Student: What surface does this nanobody cover on its target, a STAS/SEC14 domain-containing protein from unclassified Thalassotalea?

The target is: MSTDDFHICSTSDVLLLTFDEDWALDGYKNRFGESLLEHAKEFNDKKWAVIDDISNWPIKIPEEMEMCNELATRCVEKGFRHCAVCGQEYAISKWMMNKVIPNKVEIAYFDSLSEAKNWLSSLGYNTNFQ

The starting binder, numbered sequentially rather than by an antibody scheme, is: QVQLAETGGGLVQPGGARTLSCAASESISSFNGLGWYRQAPGKPRELVAEIRSSGKIIYGDSLKGRFTISRDNAANTVNLQMNNLAPEDTALYYCNAIRFEGDDLKFYWGQGTQVTVSS

Predicted structure:
Amino acid sequence: MSTDDFHICSTSDVLLLTFDEDWALDGYKNRFGESLLEHAKEFNDKKWAVIDDISNWPIKIPEEMEMCNELATRCVEKGFRHCAVCGQEYAISKWMMNKVIPNKVEIAYFDSLSEAKNWLSSLGYNTNFQ
Amino acid sequence: QVQLAETGGGLVQPGGARTLSCAASESISSFNGLGWYRQAPGKPRELVAEIRSSGKIIYGDSLKGRFTISRDNAANTVNLQMNNLAPEDTALYYCNAIRFEGDDLKFYWGQGTQVTVSS
Repeated sequence: MSTDDFHICSTSDVLLLTFDEDWALDGYKNRFGESLLEHAKEFNDKKWAVIDDISNWPIKIPEEMEMCNELATRCVEKGFRHCAVCGQEYAISKWMMNKVIPNKVEIAYFDSLSEAKNWLSSLGYNTNFQ
Repeated sequence: QVQLAETGGGLVQPGGARTLSCAASESISSFNGLGWYRQAPGKPRELVAEIRSSGKIIYGDSLKGRFTISRDNAANTVNLQMNNLAPEDTALYYCNAIRFEGDDLKFYWGQGTQVTVSS
């Protein structure tokens, strides 16, 4: 049984991020950020990508977005280059991700996980999760 | 200028219930999202509940089932029903509304209403 309300699955160069319905980013309990960076170490600074399923994300307030931007910046330093976003309410999701994700990362938006996987696969990433 | 006003705070015994209400100076249907946040001393603000224009409701960690957010279009309020309150629920509770104004998402906040659960 997981003690976390978020889940990170990996391939050789992609992280799939999913969140439970009751997940909330907590600025003083940044277990997600620590877990994400620990997974990213396994890529040894080579290029990697994220599939970010934000269907259950709450709307982020500005201070939470600043925390997310800091995390994303650290990920870019470790080889993060492509982000496939799955989520409803595209206008809010797009606005938040544009504030959070550094310009060096290419972002694309999809209705489904399947479409997100197809896009990353077309870029040469391994989207075969165990 | 959008104004949000919270009411319903106060002192509550453990196990008690309370309803918070947030009145808006503009139609609540004009917002892309409405919600409640809370802040205990020395901690960052955290999500309690939000309701999006799509109707999707998201609750903060471990609050689903105890807390219920709802809209009252006739009263033009956003309400938070809190049940089975415990000392850890003691906080300043803020109403929040968000809306696109041009290309920017604007965040609006009330002044907050204090809920104190006696230990």

Tutor: It covers the target loop from Ser55 to Ile61, the start of the following helix, and a helical face bearing Ala91, Ile92 and Trp95. Every structure and binding outcome here is computed, not measured.

Student: How would N32F+Y59F change the interaction?

Tutor: It is predicted to weaken it. Binder Asn32 only grazes target Ile92, as binder Tyr59 does target Asp22. The variant has no reliable pose, and such faint contacts don't explain the loss.

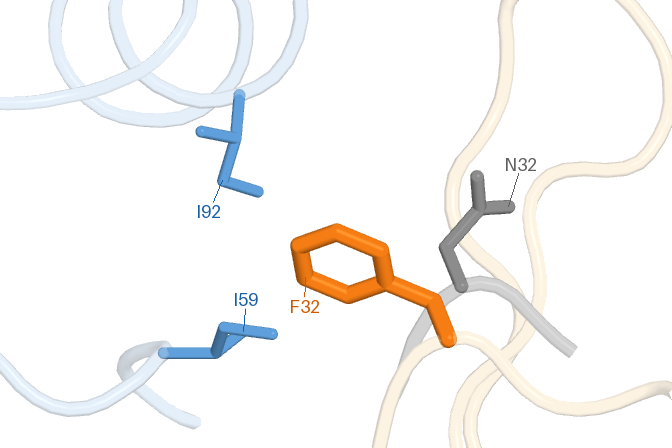
N32F near target Ile59 and Ile92, with the old side chain gray, the new orange and target residues blue. In every panel, a dashed line is a polar contact in that particular model; the text follows the consensus of the predictions, so the two can differ.

Student: Would G33S+F107S be a step backward?

Tutor: Yes, predicted binding worsens sharply, with no dependable pose. Binder Gly33 just brushes target Ile59, but Phe107 in CDR3 lies against target Lys60, Ile61, Pro62, Met65 and Trp95. A small polar serine probably cannot cover that largely greasy patch, though neither substitution is isolated.

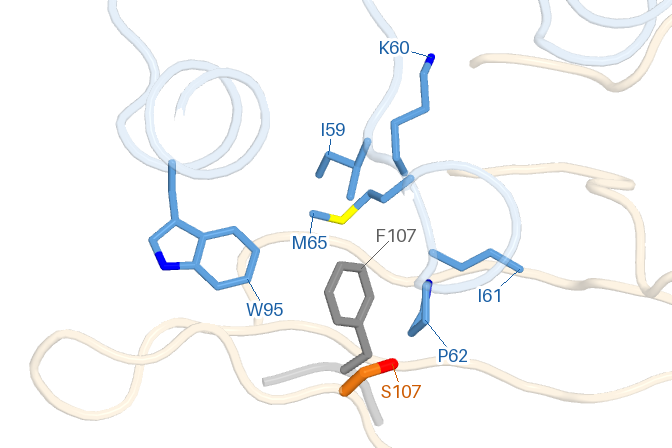
F107S with target Ile59 to Pro62, Met65 and Trp95.

Student: Imagine the incumbent with only S54K+L105Y. How would its affinity compare?

Tutor: Far lower affinity is expected. Binder Ser54 hydrogen-bonds to target Glu89, and binder Leu105 rests on target Trp95. Larger side chains may crowd these sites, but there is no trustworthy pose to check.

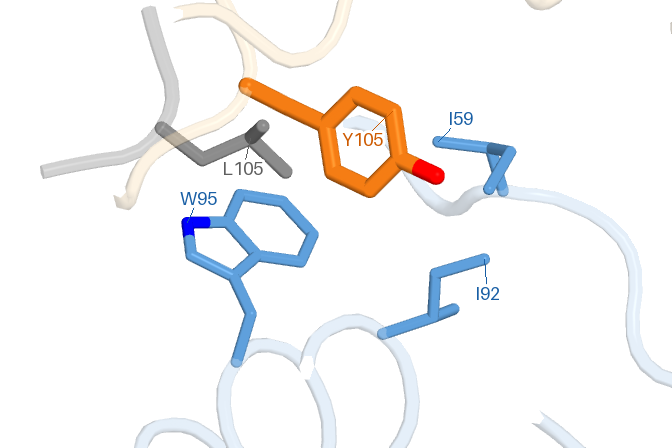
L105Y with target Ile59, Ile92 and Trp95.

Student: Is binding lower or higher after D104L+F107W?

Tutor: Neither; it is predicted to be essentially the same, so the start remains the incumbent. Binder Trp107 keeps most of phenylalanine's packing and hydrogen-bonds to target Lys60's backbone, suggesting another large aromatic can fit. Binder Leu104, like the aspartate, only skims target Trp95.

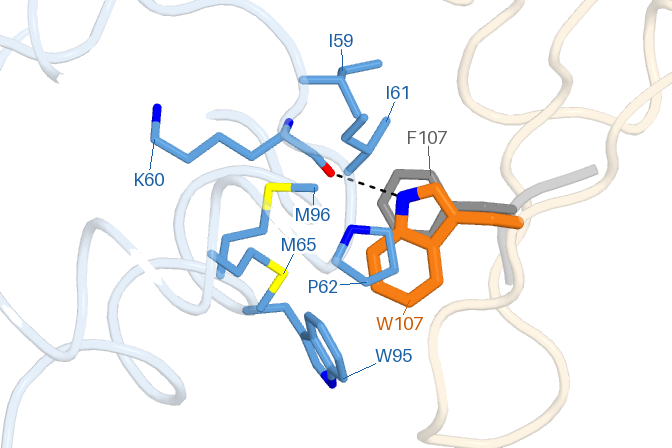
F107W with target Ile59 to Pro62, Met65, Trp95 and Met96.

Student: What would R52W+K56H+D103Y do to the interaction?

Tutor: It would greatly weaken it, by prediction, leaving no credible pose. In CDR2, Arg52 hydrogen-bonds to target Trp57's backbone and forms a salt bridge with target Glu89, while binder Lys56 hydrogen-bonds to target Ser55 and Asn56. Rings probably cannot replace these long, flexible donors. Binder Asp103 hardly reaches target Trp95.

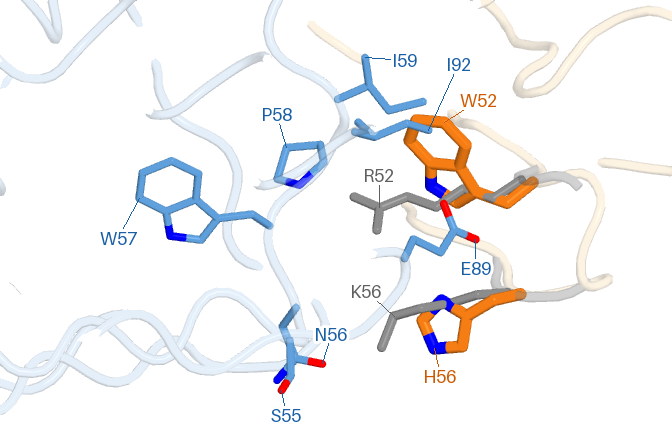
R52W+K56H laid onto the incumbent's pose, with target Ser55 to Ile59, Glu89 and Ile92.

Student: Would I58F+D104E set the binder back?

Tutor: No, it is a predicted step forward and becomes the incumbent. Binder Phe58 spreads over target Asn56, Trp57 and Pro58, where isoleucine meets only Pro58. Binder Glu104 turns a glancing contact into a hydrogen bond with target Trp95 and a salt bridge with target Lys99. The broader ring, the longer acid or both may be responsible.

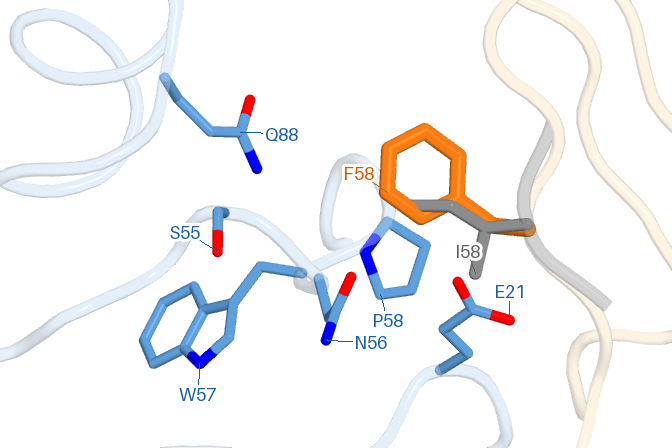
I58F with target Glu21, Ser55 to Pro58 and Gln88.

Student: Picture the incumbent with Y59K+I98N+E101A. How does affinity compare?

Tutor: Modelled affinity is higher, and all three carry forward. The contacts don't explain why. Binder position 59 still skims target Glu21 to Trp23, binder position 98 still meets target Ile59, and binder position 101 has no steady partner. Some contacts even disappear, including binder Glu50's with target Pro58 and binder Phe107's with target Lys60.

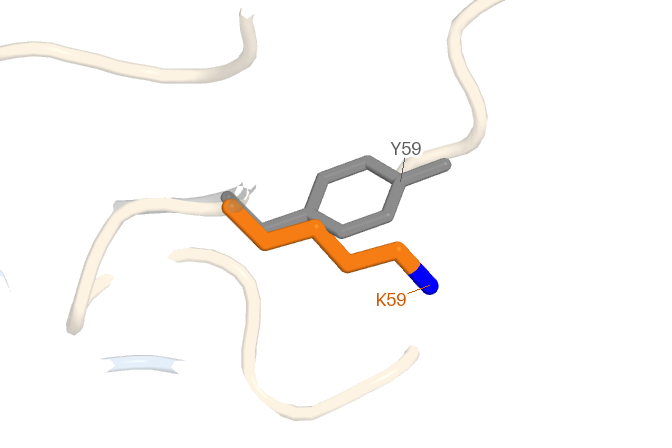
Y59K, with no target residue close enough to draw.

Student: Does binding fall or rise after G33A+N98I?

Tutor: It rises in the prediction, making this the incumbent. Binder Ala33 now brushes target Ile59, while the restored binder Ile98 sits against it, as asparagine does. The contacts with target Pro58 and Lys60 return. Nonpolar company plausibly suits target Ile59, though neither substitution can be credited alone.

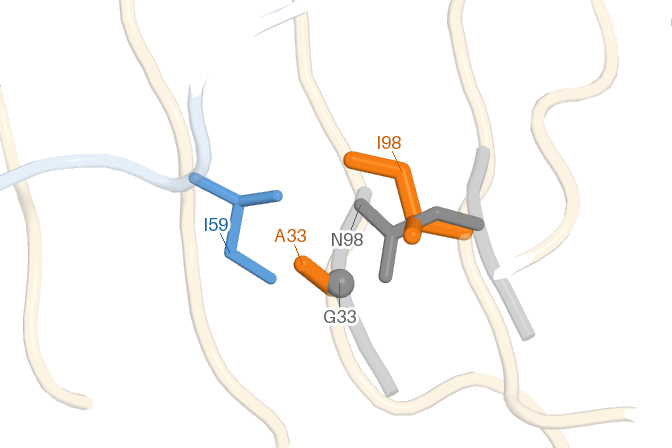
G33A+N98I with target Ile59.

Student: How would E50A+F100P+L105A alter the interaction?

Tutor: It is predicted to weaken it severely, and the pose shifts. Binder Ala50 loses glutamate's hold on target Pro58 and the Ile59 backbone. Binder Pro100 meets target Ile59 and Ile92 instead of spanning Ala91, Ile92 and Trp95, and binder Ala105 keeps Trp95 but loses Ile59. The smaller side chains probably leave the interface underfilled.

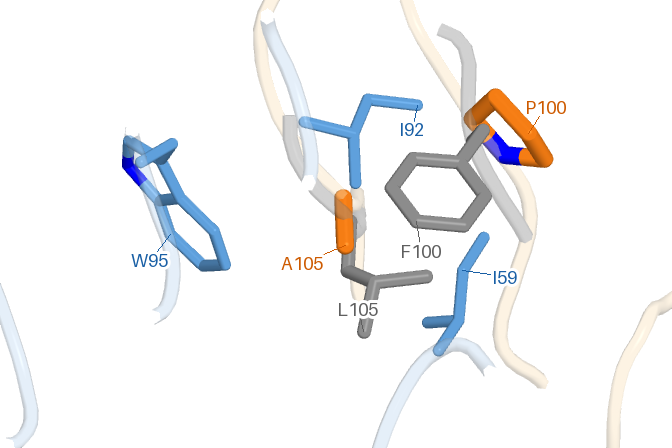
F100P+L105A with target Ile59, Ile92 and Trp95, the old binder laid onto the new pose.

Student: Is F100V+L105N+F107R a step backward?

Tutor: Yes, computed binding is far worse. Binder Val100 keeps only target Ala91, and binder Arg107 loses target Ile59 and Trp95. Binder Asn105 still meets Trp95, but binder Glu104 loses its bonds to the target helix. Smaller or more polar side chains seem poorly matched to this hydrophobic surface.

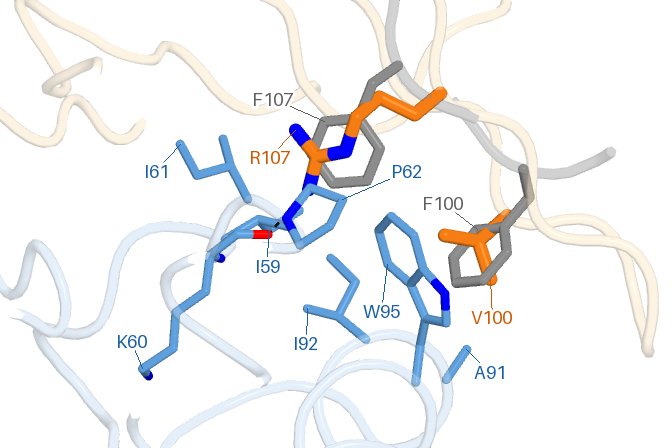
F100V+F107R with target Ile59 to Pro62, Ala91, Ile92 and Trp95.

Student: Suppose a design differs from the incumbent only by E50Y+E104M+L105Q. What of its affinity?

Tutor: Expected affinity is much lower, and no convincing pose emerges. Methionine cannot keep binder Glu104's salt bridge to target Lys99. Binder Tyr50 may crowd target Pro58, and binder Gln105 is more polar than the leucine covering target Ile59 and Trp95.

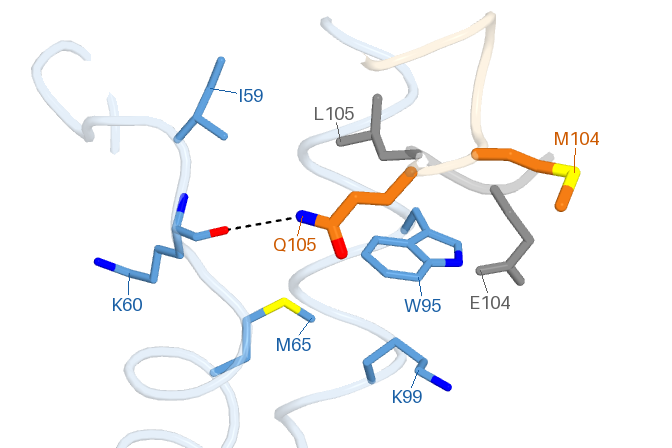
E104M+L105Q with target Ile59, Lys60, Met65, Trp95 and Lys99.

Student: Is binding lower or higher after F58L+K59H+E104A?

Tutor: Far lower, as modelled. Binder Leu58 loses target Trp57, and binder Ala104 cannot bond to target Trp95 or Lys99, while binder position 59 stays peripheral. This fits the earlier gain from I58F+D104E, again without separating those positions.

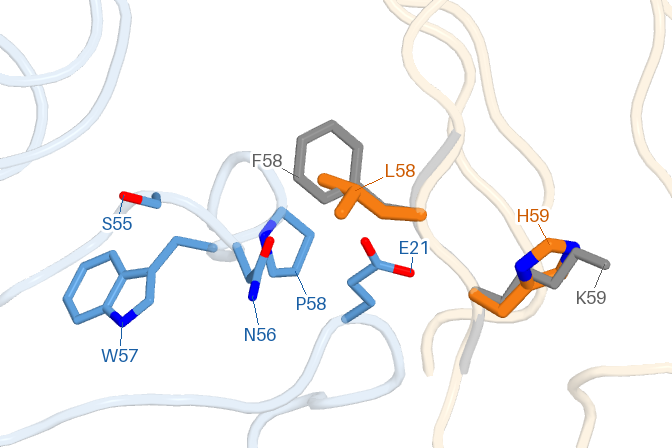
F58L+K59H with target Glu21 and Ser55 to Pro58.

Student: How would R52L+K59H change the interaction?

Tutor: It is expected to weaken it greatly. Binder Arg52 now hydrogen-bonds to target Gln88 and the Trp57 backbone; leucine touches target Ile59 and Tyr90 but makes neither bond. Binder Glu50 and Lys56 also lose their bonds to the target backbone, so arginine may organize CDR2. Binder His59 remains marginal, but could contribute.

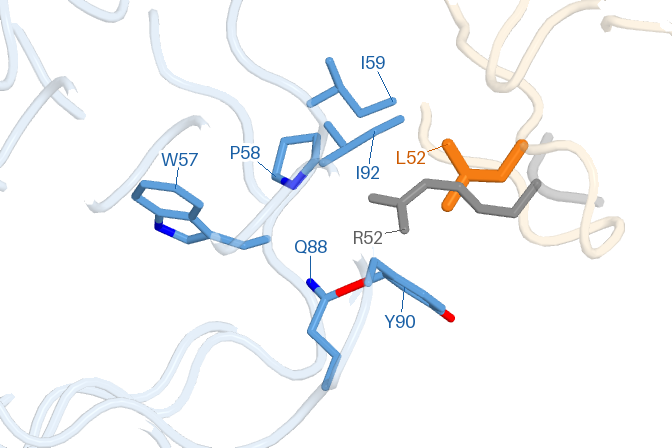
R52L with target Trp57 to Ile59, Gln88, Tyr90 and Ile92.

Student: Would A33R+F100M be a setback?

Tutor: Yes, a large predicted one. Binder Arg33 gains a hydrogen bond to target Ile59's backbone, but binder Leu105 and Phe107 lose Ile59, perhaps displaced by arginine's bulk. Binder Met100 lacks phenylalanine's contact with target Trp95, and the salt bridge to target Lys99 disappears.

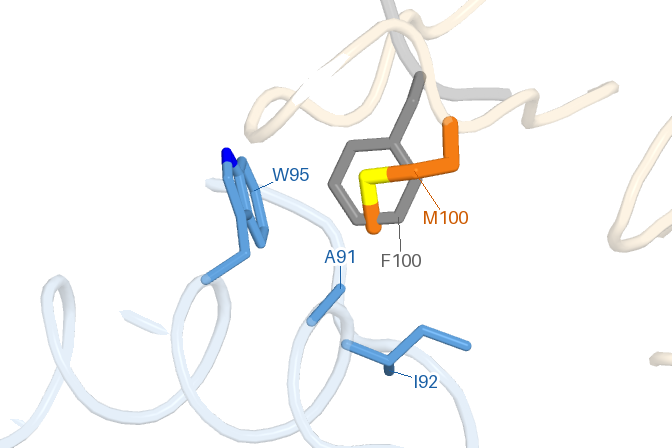
F100M with target Ala91, Ile92 and Trp95.

Student: Imagine the incumbent with E104W+L105W+F107Y. How would affinity compare?

Tutor: Predicted affinity is far lower. Binder Trp105 adds target Ile92 and Met96, but binder Trp104 trades glutamate's polar bonds for packing against target Trp95. Binder Tyr107 hydrogen-bonds to target Lys60's backbone yet loses target Ile59 and Trp95. Extra aromatic bulk apparently doesn't compensate.

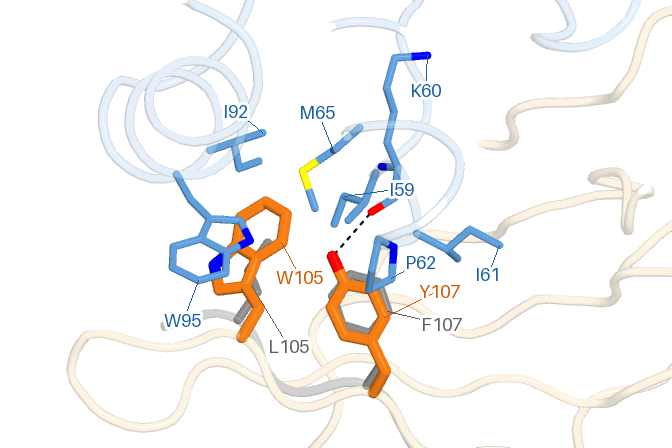
L105W+F107Y with target Ile59 to Pro62, Met65, Ile92 and Trp95.

Student: Which design is best overall?

Tutor: The incumbent, carrying G33A+I58F+Y59K+E101A+D104E, with far better predicted binding than the start: QVQLAETGGGLVQPGGARTLSCAASESISSFNALGWYRQAPGKPRELVAEIRSSGKIFKGDSLKGRFTISRDNAANTVNLQMNNLAPEDTALYYCNAIRFAGDELKFYWGQGTQVTVSS

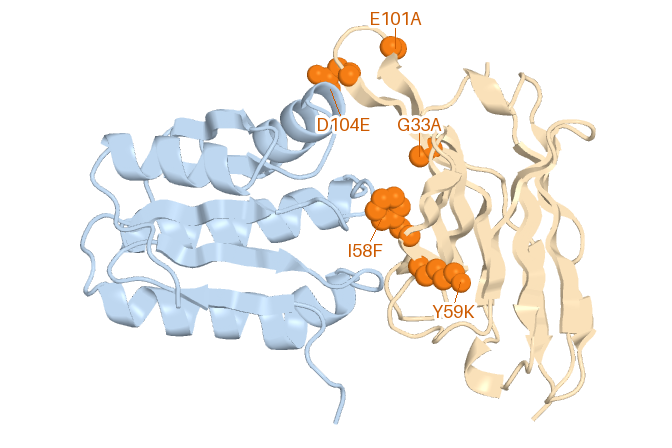
The final complex, target pale blue and binder pale orange, with side chains that differ from the start as orange spheres.

Student: What does this target want from a binder?

Tutor: The predictions favor hydrophobic cover for target Ile59 to Pro62 and the Trp95 helix, supplied by binder Ile98, Phe100, Leu105 and Phe107; tryptophan also seems tolerated at 107. They favor an aromatic at binder 58 over target Asn56 to Pro58, glutamate at binder 104 reaching target Trp95 and Lys99, and binder Glu50, Arg52 and Lys56 hydrogen-bonding to the target loop's backbone.

Because the substitutions come in groups, individual preferences are inferences. Still, the predictions favor keeping binder 33 small, and disfavor removing those polar partners, making CDR3's hydrophobic residues smaller or polar, or adding bulk at the expense of existing contacts.